# Side-chain choices for a minibinder against an oomycete mitochondrial protein

The site on this mitochondrial protein from Oomycota posed a mixed chemical problem. Aromatic and aliphatic side chains lay beside loops rich in lysine and arginine, so a binder had to cover nonpolar surface while accommodating charges and exposed backbone. The starting design was a 66-residue minibinder with two helices.

Target sequence: MSAVAKSFKNAFQVLTPTREYGVGKRVTRGIWDKYAEPSYWEVVRIRPSPDLKHGKVFGRFTFRGKTDPNVKRINGVLKKDWSLYEA

Starting binder: LKERRRRLERRLRELEAAIPIQAAASNANSGDSKASAAIFRIFVNLIQMYGAVEDELEEVEELEQA

Co-folded model of the target and the binder:
């Protein structure tokens, strides 16, 4: 099993095929796999640009079951290592 | 332009070194105290900064290819 399997998709590529542009979905990045500790962003809101090369994704970050309650902008969304997190 | 890329790459390496240290600090302070919450926020801020540096590096790489 690999909840954080290597991915060549950016955050928009992961989220756009899902219902409601992925609001409520959990996403993670392959670069955090090296810590062997579960982490994810729970998507709260998306503000895409018309060109889909820009956009804003907002969510809450969870690390080892501890969640920051503040909704924050998710950065690095164009990097091609995002995947859905399914725990 | 090349100088900006070198600074961003150095900052990225610094964040890569700091993030596991801050993750361990957050794990060691997992209670409900104000200090524990502050330590966790520092960790989350480092994660955000890492992504922001990555975004800036992509901008620089685009300009270098123009």
């Amino acid at each position: 099993m690999s909840a954080v399997a290597k991915s060549f998709k950016n955050a928009f590529q992961v989220l756009t095929p899902t219902r409601e542009y992925g609001v409520g979905k959990r996403v993670t990045r392959g670069i955090w796999d090296k810590y062997a500790e579960p982490s994810y962003w729970e998507v709260v809101r998306i503000r895409p640009s018309p060109d889909l090369k820009h956009g804003k994704v907002f969510g809450r970050f969870t690390f080892r079951g501890k969640t920051d309650p503040n909704v924050k902008r998710i950065n690095g969304v164009l990097k091609k290592d995002w995947s859905l997190y399914e725990a | 332009l090349k100088e900006r890329r070198r600074r961003l790459e150095r900052r990225l390496r610094e964040l890569e070194a700091a993030i596991p240290i801050q993750a361990a600090a957050s794990n060691a302070n997992s209670g409900d105290s104000k200090a524990s919450a502050a330590i966790f926020r520092i960790f989350v801020n480092l994660i955000q900064m890492y992504g922001a540096v990555e975004d800036e590096l992509e901008e620089v790489e685009e300009l270098e290819q123009a």

None of these binders was made or assayed, and all structures and binding effects were computed. Each variant was built on and compared with the incumbent, the best design up to that point.

## N27D/F43W

N27D/F43W left predicted affinity essentially unchanged, and the starting design remained the incumbent. On binder helix 1, D27 turned a packing contact with target R64 into a salt bridge. On helix 2, W43 kept target F63 but exchanged F61 for R64. Binder I19 and A23 lost their aromatic partners while I47 and D55 gained contacts, so gains and losses may have cancelled.

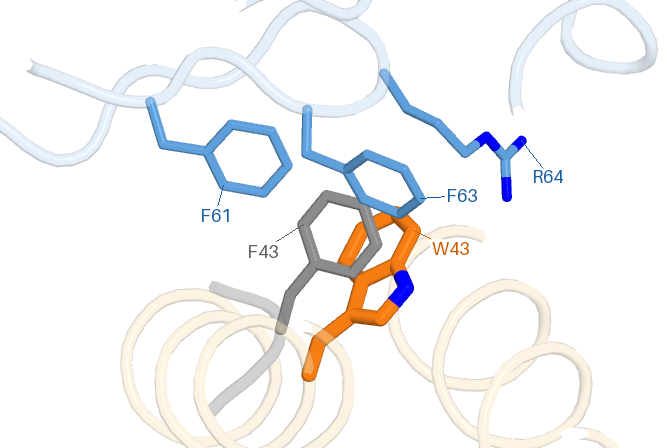
F43W with target F61, F63 and R64, showing the old side chain in gray, the new one in orange and target residues in blue. The close-ups each come from a single predicted structure, whose polar contacts are dashed; the text follows the consensus of the predictions, so the two can differ.

## A23V/F43I

With A23V/F43I, predicted binding was far stronger, and this variant became the incumbent. V23 reached target R64 as well as F63, which alanine had already touched, while I43 kept F63 and gave up F61. Binder I47 gained target F63, and D55 gained a hydrogen bond to the target V77 backbone, although binder I19 lost its contacts. Enlarging one nonpolar side chain while shrinking the other may have seated the helices better around F63, but neither mutation was tested alone.

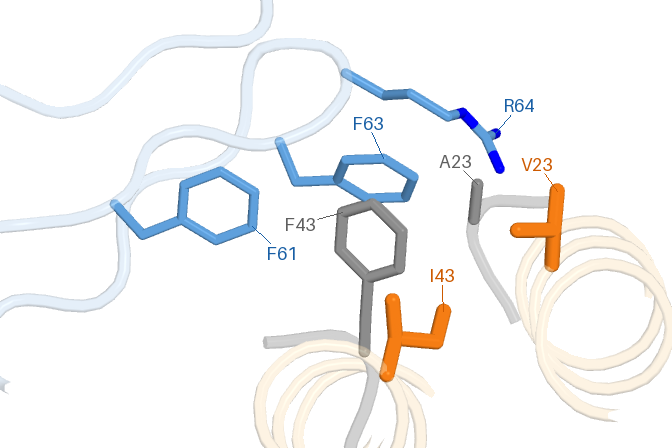
A23V/F43I with target F61, F63 and R64.

## V23M/E58T

V23M/E58T made no appreciable difference to predicted affinity and was not kept. M23 added target Y35 to valine's contacts with F63 and R64. On helix 2, T58 stayed against target L78 but lost glutamate's packing and salt bridge with K79. The mutations may have offset each other or both mattered little.

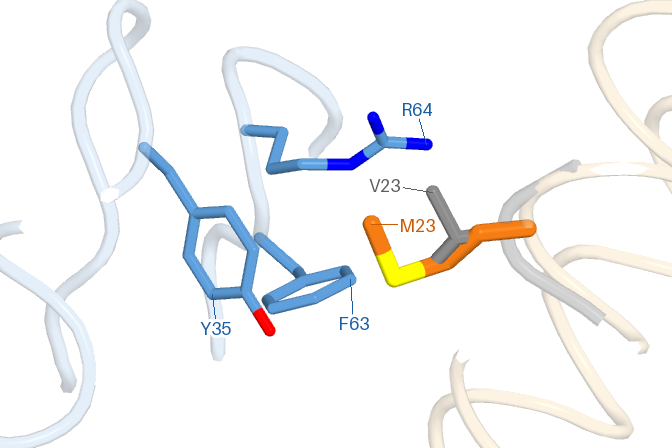
V23M with target Y35, F63 and R64.

## E54Q/E62Y

Predicted binding for E54Q/E62Y matched that of the incumbent, which stayed in place. On helix 2, Q54 replaced the salt bridge to target R29 with a hydrogen bond and still lay against K79. Y62 lost glutamate's salt bridge to target K53 and found no lasting partner. Neither charge pair appeared essential.

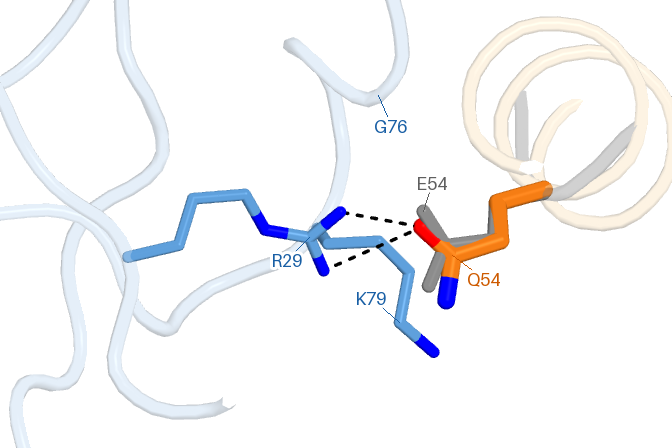
E54Q with target R29, G76 and K79.

## E58I

E58I was expected to enhance affinity and was carried forward. Isoleucine rested against target L78 and K79, as glutamate had, but could not form the salt bridge to K79. A nonpolar side chain probably suited the leucine and the hydrocarbon stem of the lysine better than a carboxylate did.

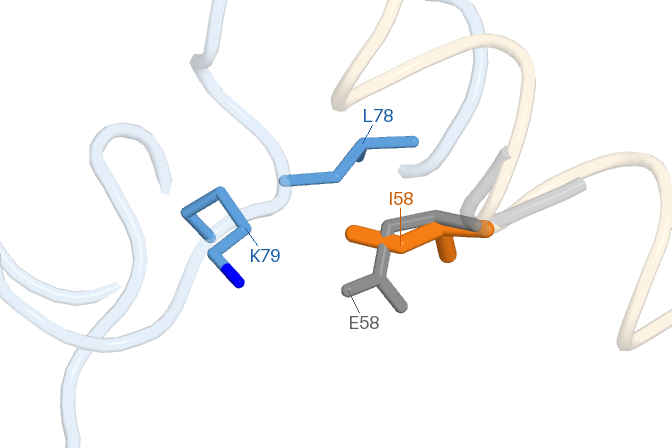
E58I with target L78 and K79.

## I47Y/D55F

For I47Y/D55F, predicted affinity was far lower, and both helix 2 mutations were dropped. Y47 kept target F61 and F63, reached I31 and W32, and hydrogen-bonded to W32. F55 touched only target L78, whereas aspartate had hydrogen-bonded to the backbone of G76, V77 and L78. Leaving that loop without its polar partner was a plausible cost, though the bulk of tyrosine may also have contributed.

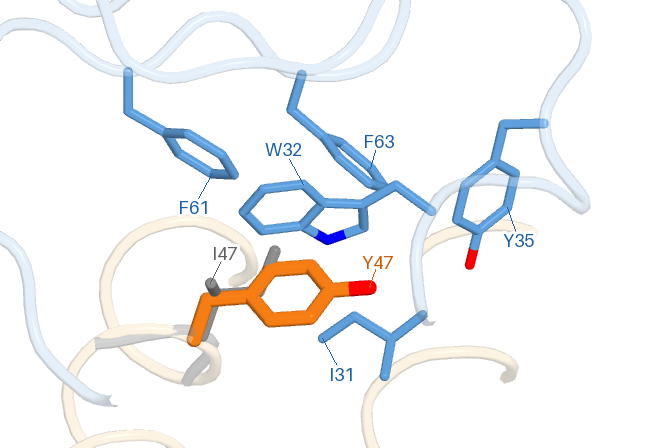
I47Y with target I31, W32, Y35, F61 and F63.

## S36D

S36D had no clear effect on predicted binding and was set aside. Serine on helix 2 had only grazed target K66, and aspartate formed a salt bridge with it. At the rim of an interface, competition from water can leave such a pair with little net value.

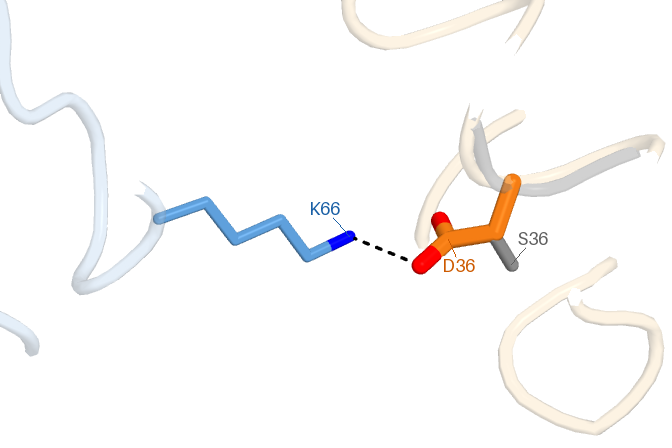
S36D with target K66.

## I47F/E54Y

I47F/E54Y was expected to reduce affinity, so the incumbent stood. F47 added target I31 and W32 to isoleucine's contacts, while Y54 kept target K79 but lost the R29 salt bridge. Binder V23 also parted from target R64, and binder I58 from target K79. An aromatic ring at position 47 may have displaced the helices, or R29 may have needed a polar partner, which glutamine had still supplied.

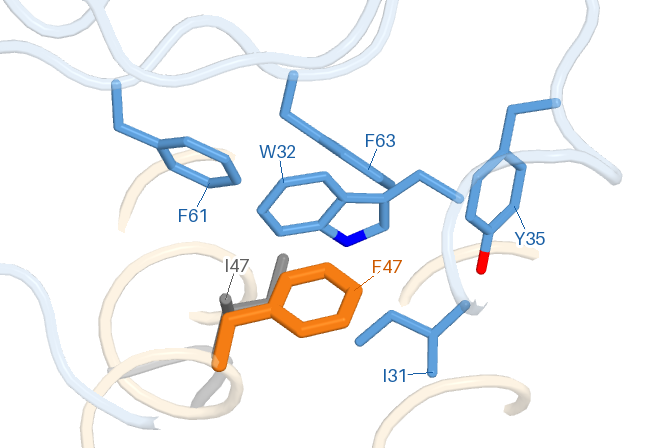
I47F with target I31, W32, Y35, F61 and F63.

## I58V

Predicted affinity held steady with I58V, and isoleucine was retained. The shorter valine still met target L78 but no longer reached K79. This suggested that a fully nonpolar neighbor for L78 mattered more than contact with the lysine.

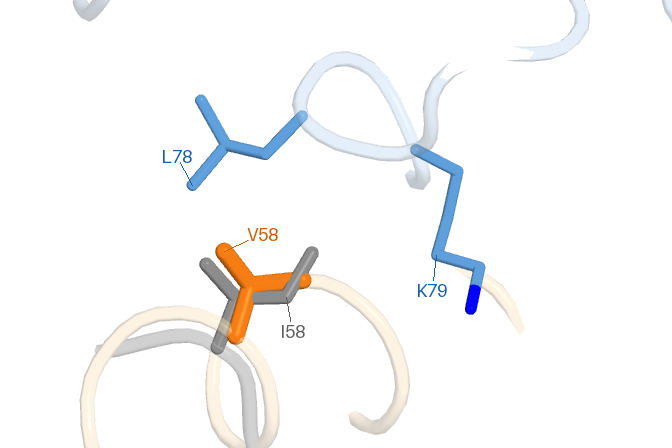
I58V with target L78 and K79.

## E16D

E16D left predicted binding about the same and was not adopted. Neither acid at this helix 1 position made a persistent contact with the target, so shortening the side chain presumably disturbed little.

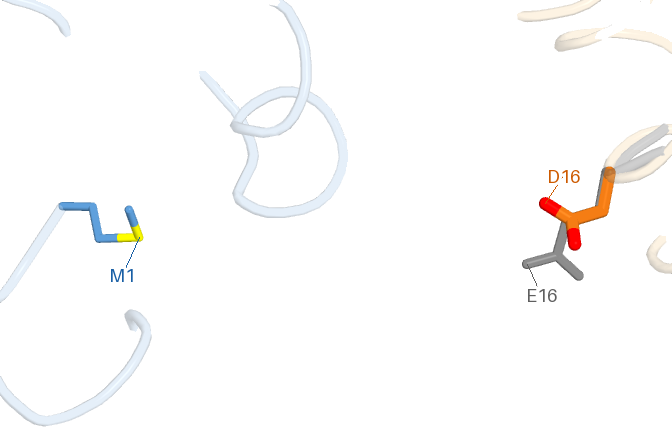
E16D with target M1.

## V23L/A52K

V23L/A52K gave weaker predicted binding and was discarded. L23 touched target Y35, F63 and R64, as valine did in the incumbent, and K52 on helix 2 kept alanine's contact with target N75. Binder N27 lost its hydrogen bond to target R64. These contacts explained little, although leucine's shape or an added positive charge near a basic surface could have been unfavorable.

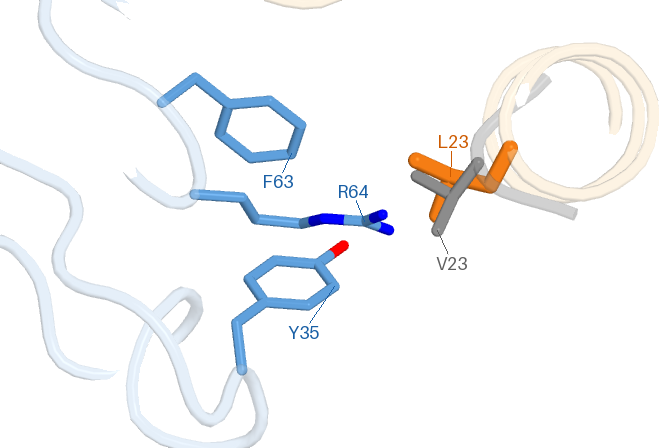
V23L with target Y35, F63 and R64.

## V23I

With V23I, predicted affinity was comparable to the incumbent's, and valine stayed. Isoleucine met the same target residues, Y35, F63 and R64. Both side chains are beta-branched, and the extra carbon seemed to be tolerated without benefit.

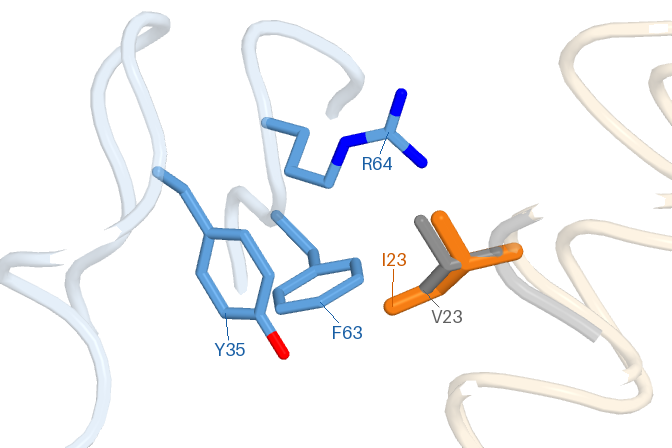
V23I with target Y35, F63 and R64.

## E59D

E59D was expected to leave affinity as it was and was not carried forward. On helix 2, glutamate and aspartate alike only brushed target H54 and L78, consistent with a peripheral position.

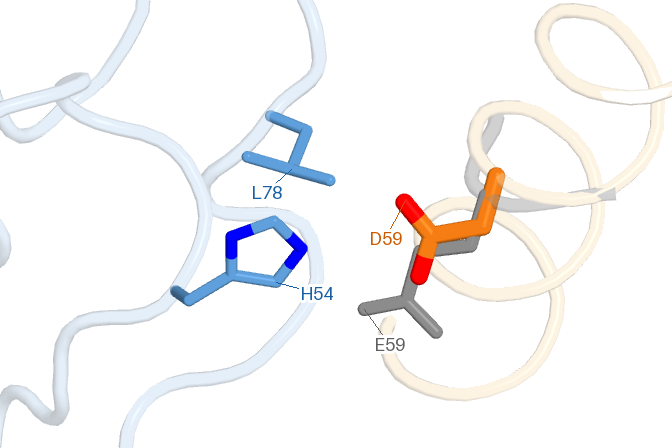
E59D with target H54 and L78.

## Y50H/A66Q

Predicted affinity was higher for Y50H/A66Q, which became the incumbent. H50 on helix 2 made only glancing contact with target I31, like the tyrosine it replaced. At the binder's C terminus, neither A66 nor Q66 engaged the target steadily. The contacts did not explain the gain, and it could not be assigned to either mutation.

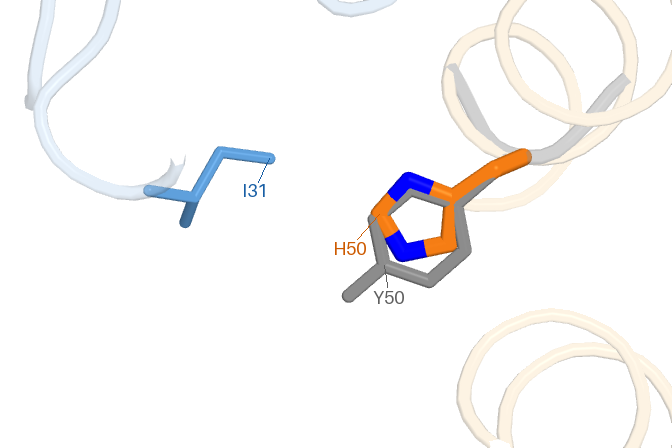
Y50H with target I31.

## S26D/N27M

S26D/N27M produced no real shift in predicted binding, so the incumbent was kept. On helix 1, D26 formed salt bridges with target R64 and K66, where serine had merely skirted K66. M27 replaced a hydrogen bond to R64 with packing, and binder V23 lost target Y35. Added charge pairs with this loop again came without a net gain.

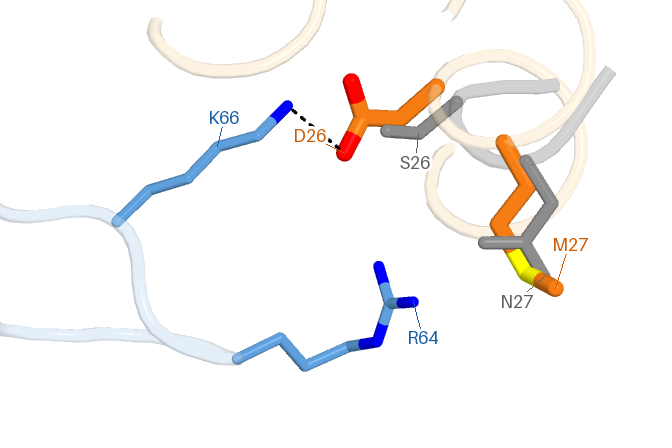
S26D/N27M with target R64 and K66.

## V23W/G51H

Predicted binding was weaker with V23W/G51H, and neither mutation was kept. W23 retained target F63 and R64 but traded Y35 for K66, and binder N27 lost its hydrogen bond to R64. On helix 2, H51 preserved glycine's backbone hydrogen bond with target G76, hydrogen-bonded to R29 and pressed against W32, N75 and G76. Either larger side chain may have crowded a closely fitting region.

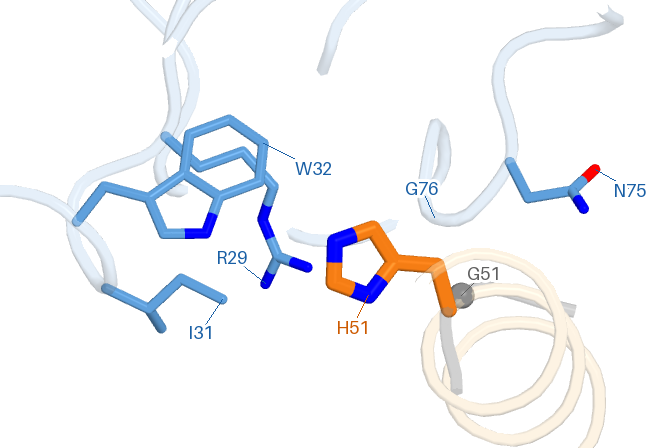
G51H with target R29, I31, W32, N75 and G76.

## A23V/F43I/Y50H/E58I/A66Q

The best design overall carried A23V/F43I/Y50H/E58I/A66Q, and its predicted binding was far stronger than that of the starting design. Its interface was modelled with confidence.

Final binder: LKERRRRLERRLRELEAAIPIQVAASNANSGDSKASAAIFRIIVNLIQMHGAVEDELIEVEELEQQ

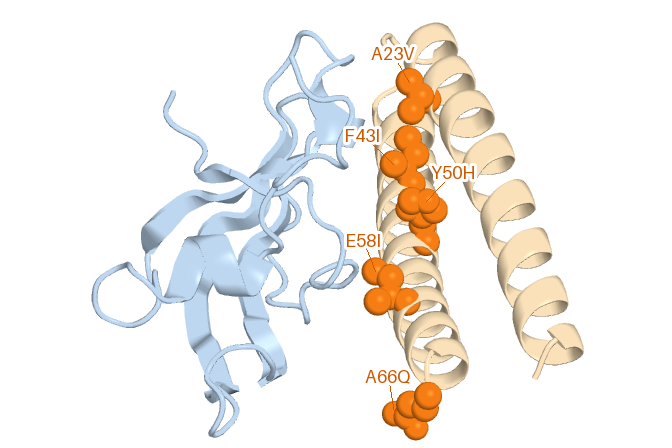
The whole final complex, with the target in pale blue, the binder in pale orange and side chains that differ from the start as orange spheres.

## What the predictions favored

The predictions favored compact, branched nonpolar side chains around target F61 and F63: valine or isoleucine at binder position 23, together with I43, V44 and I47. Position 58 did best with isoleucine or valine against target L78. Binder F40, which was never varied, covered the target loop from K66 to D68.

The favored polar contacts were largely with the target backbone. Binder D55 hydrogen-bonded to the stretch from G76 to L78, Q48 to R73, and G51 to G76. Target R29 accepted either glutamate or glutamine at binder position 54. Binder H50 and Q66 were favored as a pair, for no evident structural reason.

The predictions argued against aromatic residues at binder positions 47, 54 and 55, and against V23L/A52K and V23W/G51H, although all of this evidence came from paired mutations. Extra salt bridges to target R64 and K66 brought no predicted benefit, so side-chain fit appeared to matter more than matching every positive charge on the target.